# A Minibinder at the Strand Edge of a Halobacterial Output Domain

The binder covered a strand edge and the neighbouring helices and loops of a halobacterial output domain-containing protein from Haloarculaceae. This surface offered backbone hydrogen bonds beside a hydrophobic patch with a mostly acidic rim.

Target sequence: MNCSGGRTDGPPLVRQQTGTSSLAMAILRAVATAENIDPQSLGPLGDVVDPEALERFLDDPDSAAHVTFSYAGHRVVVTDEAVEVY

Starting minibinder, 67 residues: PREVLEFLREMGAEVLEFEAYEDGTVFIRFIVRAGGNEPEIVLRAKTAEKMLELLKEFITKFLEVNQ

A model of the two together, with the target as the first chain:
């Protein structure tokens, strides 16, 4: 593992593949895993982002998107294929 | 492409990269400043019109949630 300073993020703590559940569930599970806590202990995702709006944004067939935001103290990166927690 | 940049400027976003390609596709990378959350968005779309449509829907909703 590379222990360099904070100029790059390196590999994610957790990568959760989407497509097996809703985007909201994928985000919650990935963050809870990174925190090693119960997902029910997390604040509501809807206070940070509307997960249905995010899903529509990512799923448009005429585009490709990549969204990075903060949730529960983590940097979360979301595409139509995966959720990554840093 | 000019409409996209004007919209983002009006929303208070900071554009980091913008490219328009020969086939009409467009690429943008920008940050939205919403209180304590500053999402970074990368979007590639087939046309600037599609990009603007997607950005208006998503950014409006994001700002509603975050003030």
């Amino acid at each position: 593992m590379n222990c360099s300073g904070g100029r790059t993020d390196g590999p994610p703590l957790v990568r959760q593949q989407t497509g097996t559940s809703s985007l909201a569930m994928a985000i919650l599970r990935a963050v809870a895993t990174a925190e090693n806590i119960d997902p029910q202990s997390l604040g509501p995702l809807g206070d940070v982002v509307d997960p249905e709006a995010l899903e529509r944004f990512l799923d448009d067939p005429d585009s490709a998107a990549h969204v990075t935001f903060s949730y529960a103290g983590h940097r979360v990166v979301v595409t139509d294929e995966a959720v990554e927690v840093y | 492409p000019r409409e996209v940049l004007e919209f983002l400027r009006e929303m208070g976003a900071e554009v980091l990269e913008f490219e328009a390609y020969e086939d009409g596709t467009v690429f943008i990378r920008f940050i939205v400043r919403a209180g304590g959350n500053e999402p970074e968005i990368v979007l590639r779309a087939k046309t600037a019109e599609k990009m603007l449509e997607l950005l208006k829907e998503f950014i409006t909703k994001f700002l509603e949630v975050n003030q």

The binder's third strand paired with target A64, H66 and T68, while its second helix lay across target V49, A53, L54 and F57. All structures here were predicted, and every binding outcome was computed from them rather than measured. Each variant was built from and compared with the reference, the best design up to that point.

## P39Y

With P39Y in place, the binder was predicted to match the starting design, which remained the reference. The third-strand proline had rested on target F69. Tyrosine kept that contact and hydrogen-bonded to the backbone of target V48, but binder N37 and N66 lost their hydrogen bonds to the target, perhaps cancelling the gain.

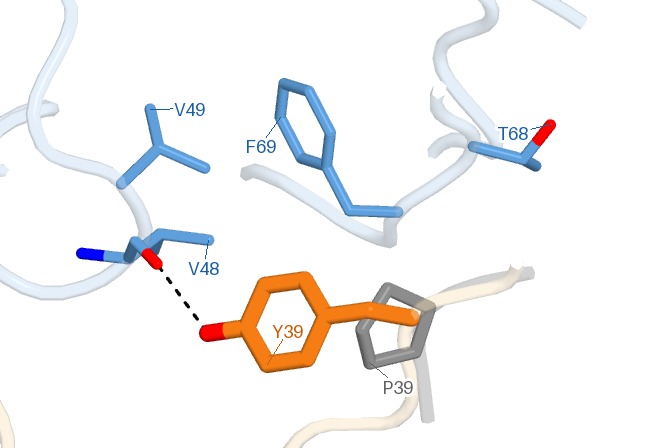
P39Y, with the old side chain gray, the new one orange, and target V48, V49, T68 and F69 blue. Dashes in these pictures mark polar contacts in a single prediction; some don't hold up in repeat predictions, and the text doesn't count them.

## I41F and V42N

Predicted binding under I41F and V42N was greatly impaired. In the third strand, F41 still met target V67 but exchanged target F57 for L54, and N42 added contacts with target H66. Binder F58 lost target V49 and L54, suggesting crowding by the new ring, although neither replacement was tested alone.

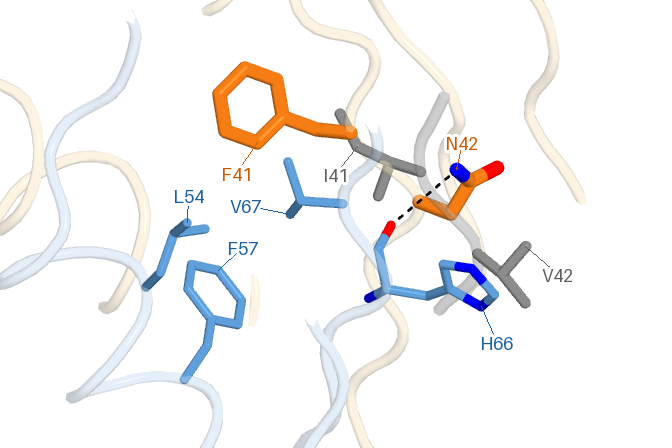
I41F and V42N beside target L54, F57, H66 and V67.

## I31V and L43F

For I31V with L43F, the predicted outcome was a loss of affinity. Binder position 31, in the second strand, made no lasting target contact in either form. In the third strand, L43 had lain against target F57 and A65, and phenylalanine also reached S63 and A64. Broader contact did not evidently mean a better fit.

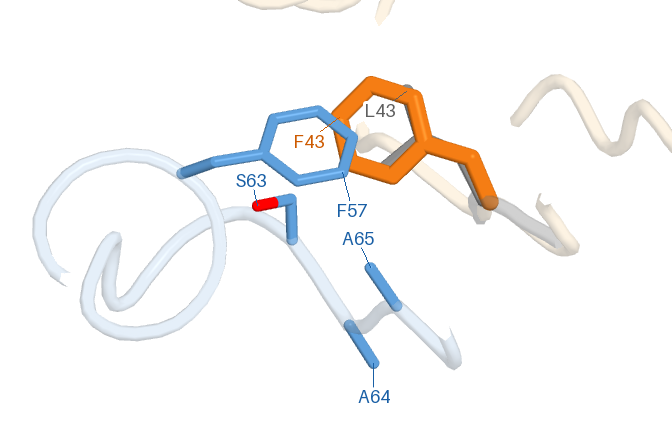
L43F beside target F57, S63, A64 and A65.

## K61L

With K61L, the modelled binder appeared to bind much less tightly. Leucine touched target A53 from the second helix, as lysine had, but binder I41 and L55 both lost target F57. The replacement may have disturbed how the binder sat on the hydrophobic patch, though the local contact did not explain why.

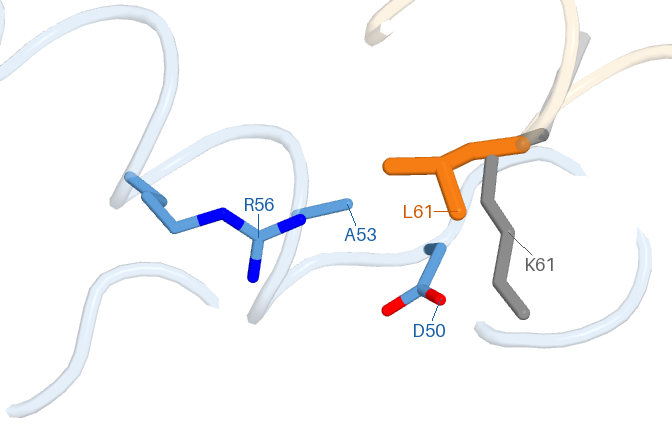
K61L near target D50, A53 and R56.

## I41L and E57L

Carrying I41L and E57L, the binder was predicted to fall far short of the reference. L41 retained target V67 but lost F57. In the second helix, L57 gave up the salt bridge to target R56 and only grazed the surface. Either the altered branching or the lost charge could have contributed.

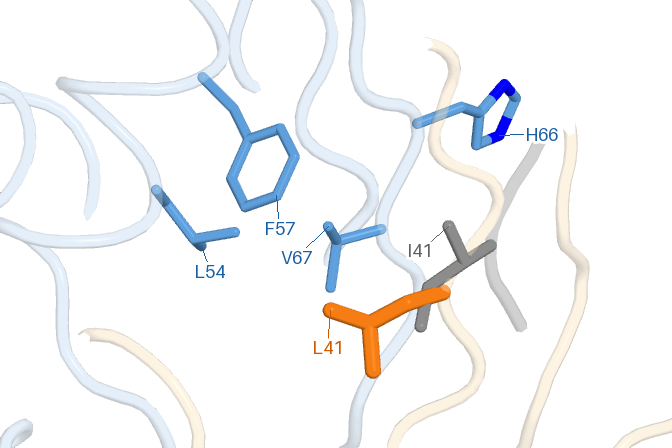
I41L among target L54, F57, H66 and V67.

## V32I and L43F

Computed binding was impaired by V32I with L43F. Binder position 32, in the second strand, had no stable target contact before or after. F43 again spread across target F57, S63, A64 and A65, while binder K50 lost target D62. The repeated setback cast suspicion on the shared phenylalanine.

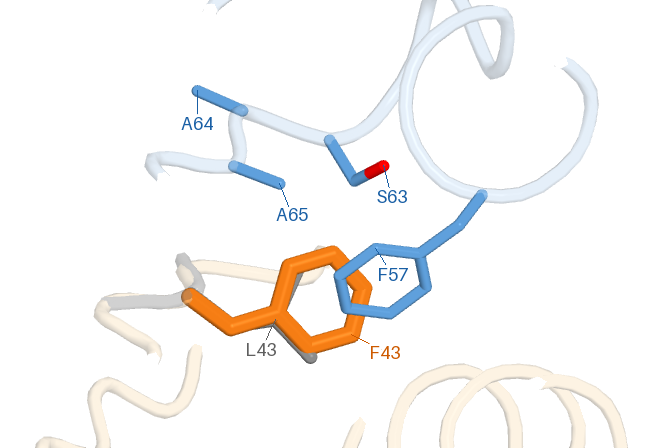
L43F with target F57 and S63 to A65.

## F58K and F62Y

The prediction for F58K with F62Y, both in the second helix, was a large loss of affinity. Binder F58 had covered target V49, A53, L54 and F57, whereas lysine lay against F57 and D60. Binder position 62 moved from skimming target V48 and V49 to resting on A53. The whole pose shifted, plausibly because a charged chain could not replace a ring on the hydrophobic patch.

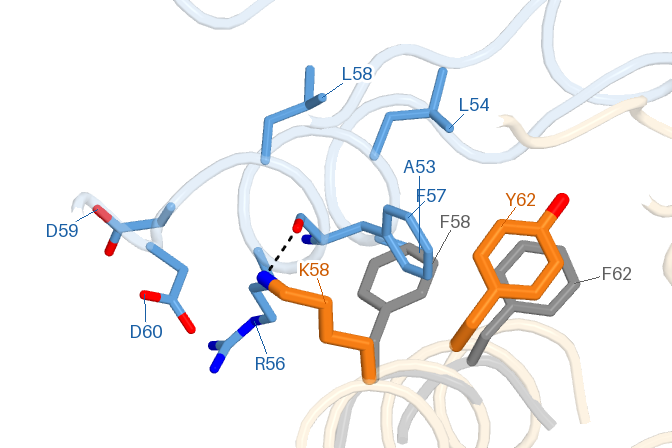
F58K and F62Y near target A53, L54, F57 and D60, with the old binder laid onto the new pose.

## K50R and K61R

With K50R and K61R in its second helix, the modelled binder appeared to bind about as tightly as the reference. R50 kept the salt bridge to target D60 but lost packing against D60 and D62, while R61 gained a salt bridge to target D50. Binder K46 lost its backbone hydrogen bond to target D62. Gains and losses may have balanced, and both lysines stayed.

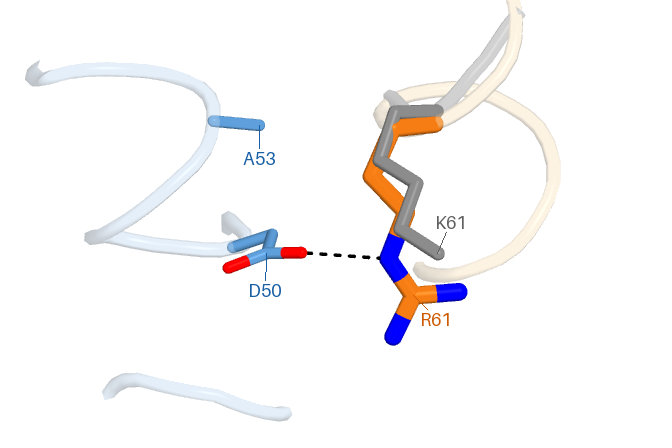
K61R beside target D50 and A53.

## L43F and K46I

With L43F and K46I, the binder was predicted to underperform the reference by a wide margin. F43 made the same expanded contacts as before. In the loop after the third strand, I46 preserved the backbone hydrogen bond to target D62 but could not form lysine's salt bridge, which probably compounded any cost of the phenylalanine.

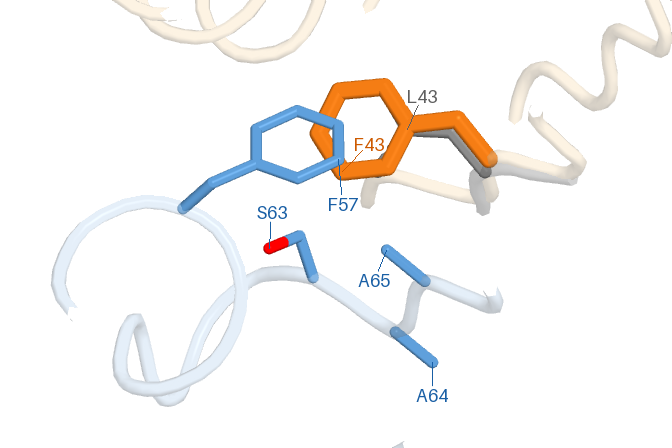
L43F against target F57, S63, A64 and A65.

## L43S

Predicted binding under L43S was improved, and this variant became the reference. Serine only brushed target F57 and A65, where leucine had packed. Binder A45 now reached target S63, while P39 loosened from target F69. Taken with the phenylalanine variants, this suggested that a small side chain let the paired strands settle more comfortably.

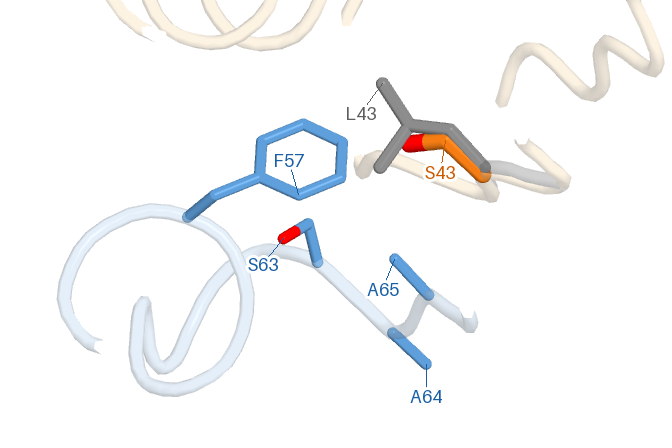
L43S beside target F57, S63, A64 and A65.

## N37S

For N37S, the predicted outcome was essentially unchanged affinity, and asparagine was retained. This third-strand residue had hydrogen-bonded to the backbone of target S70. Serine used its own backbone to bond with target S70 and R75, but binder A45 lost target S63 and F58 lost target V67, possibly offsetting the new bonds.

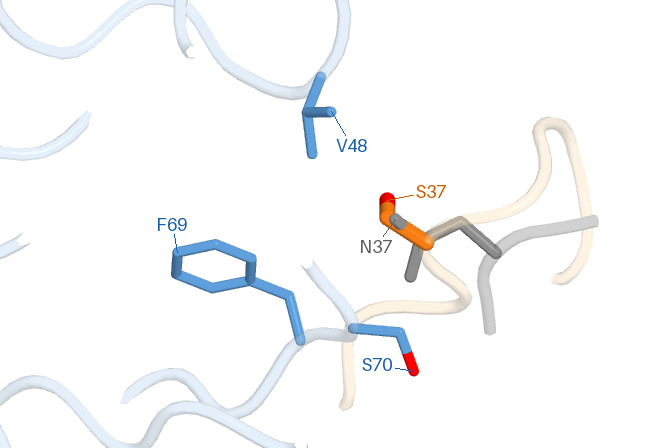
N37S near target V48, F69 and S70.

## M11N and E40R

With M11N and E40R, the modelled binder appeared to bind more tightly, and both replacements were carried forward. Binder position 11, in the first helix, made no persistent target contact, and R40 kept glutamate's backbone pairing with target T68. The contacts did not explain the gain, although a more positive binder might suit this acidic target.

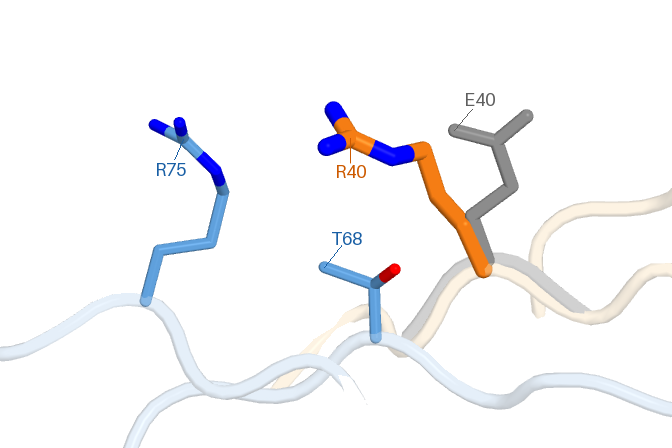
E40R with target T68 and R75.

## P39L and K61A

With P39L and K61A in place, the binder was predicted to outperform the reference, and it took over that role. Leucine packed against target F69, which proline by then scarcely reached. A61 met target D50 instead of A53, and binder F58 regained target A53. Better hydrophobic coverage was a plausible cause, but neither replacement could be credited separately.

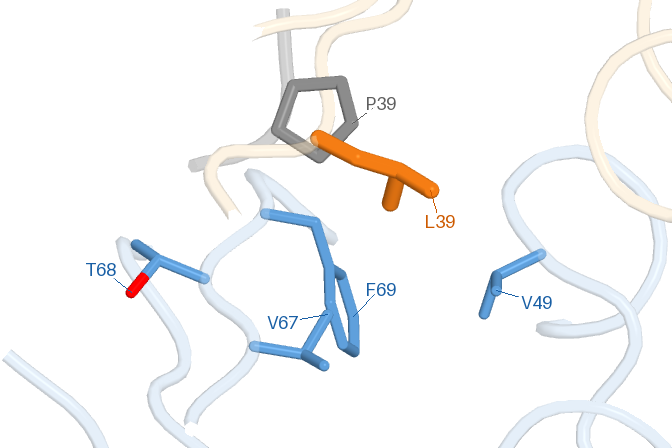
P39L beside target V49, V67, T68 and F69.

## E57R and F58Y

Computed binding under E57R and F58Y was severely impaired. Arginine abolished the salt bridge to target R56. Tyrosine held target A53, L54 and F57 but lost V49 and V67, perhaps because its hydroxyl was poorly accommodated among nonpolar side chains.

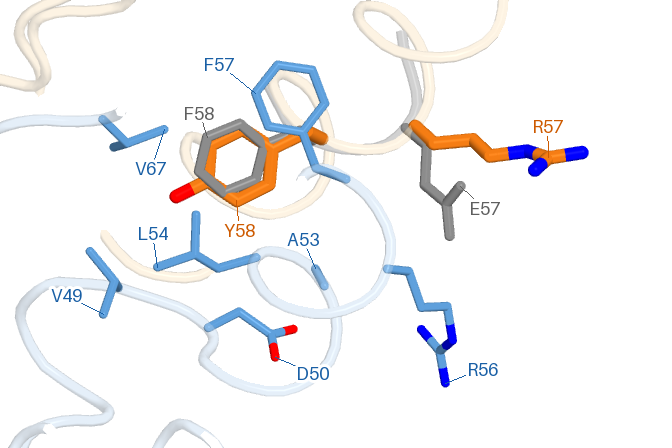
F58Y and E57R near target V49, A53, L54, R56, F57 and V67.

## A45L and V65E

The predicted result of A45L with V65E was a steep loss of affinity. In the third strand, L45 touched target F57 instead of S63, and binder I41 lost its contact with that ring. Near the end of the second helix, V65 had covered target D47, V48 and D50, whereas glutamate hardly engaged the surface. Crowding at the strand and repulsion from the aspartates were both plausible.

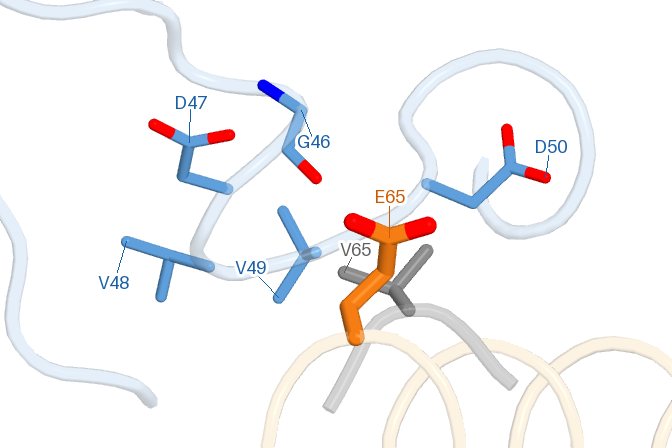
V65E beside target G46 to D50.

## R40Y and E57K

With R40Y and E57K, the modelled binder appeared to bind about as tightly as before, and the reference stood. Y40 kept the backbone pairing with target T68 and added packing there, while K57 lost the salt bridge to target R56. Either that bridge mattered little or the tyrosine compensated for it.

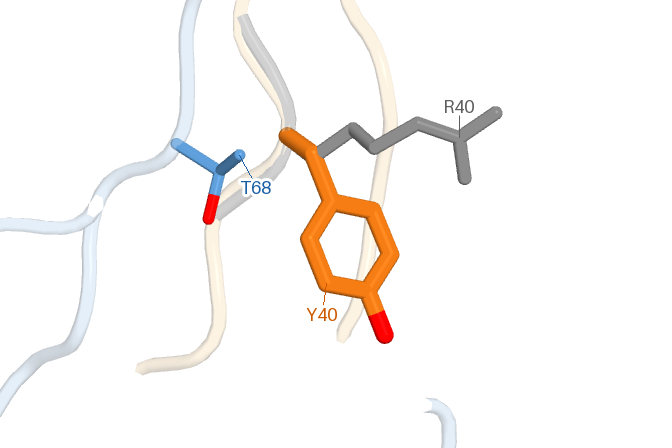
R40Y beside target T68.

## V42T and F58Y

Carrying V42T and F58Y, the binder was predicted to perform far below the reference. T42 preserved the backbone pairing with target H66, while Y58 again lost target V49 and V67. The same loss with a different partner replacement made tyrosine the likelier cause.

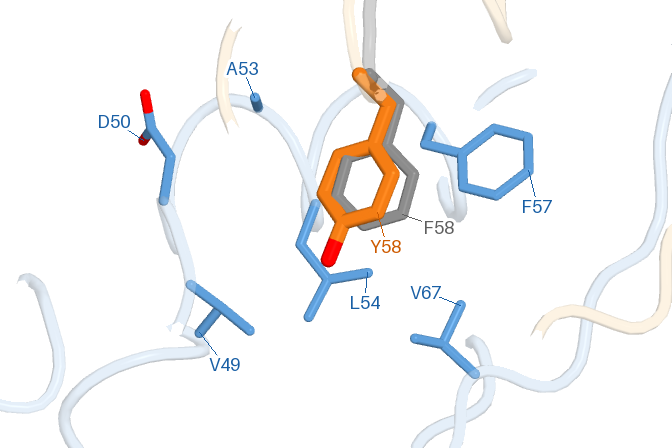
F58Y among target V49, D50, A53, L54, F57 and V67.

## The design with M11N, P39L, E40R, L43S and K61A

The best design combined these five replacements. It was predicted to bind far better than the starting design, and its interface was modelled with confidence.

Final sequence: PREVLEFLRENGAEVLEFEAYEDGTVFIRFIVRAGGNELRIVSRAKTAEKMLELLKEFITAFLEVNQ

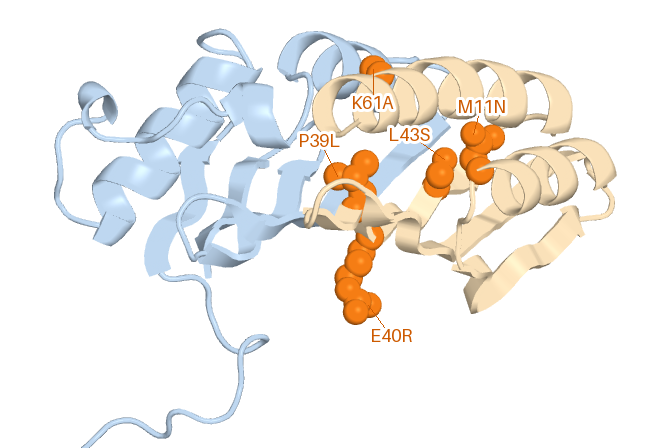
The final complex, with the target pale blue, the binder pale orange, and side chains that differ from the start as orange spheres.

## What this target wants from a binder

The predictions favored a strand whose backbone at binder positions 40, 42 and 44 paired with target T68, H66 and A64. Along it, the preferred arrangement had leucine at 39 against target F69, isoleucine at 41 against target F57 and V67, and small residues at 43 and 45. Binder position 40 accommodated arginine or tyrosine.

On the second helix, they favored phenylalanine at 58 across the hydrophobic patch, supported by binder L54, L55 and V65, with alanine at 61. Binder K46 and K50 supplied positive charges for target D62 and D60.

The predictions argued against leucine at binder position 61. On the less direct evidence of paired replacements, they also discouraged bulk at 43 or 45, phenylalanine or leucine at 41, lysine or tyrosine at 58, loss of the charge at 46, and an acidic side chain at 65.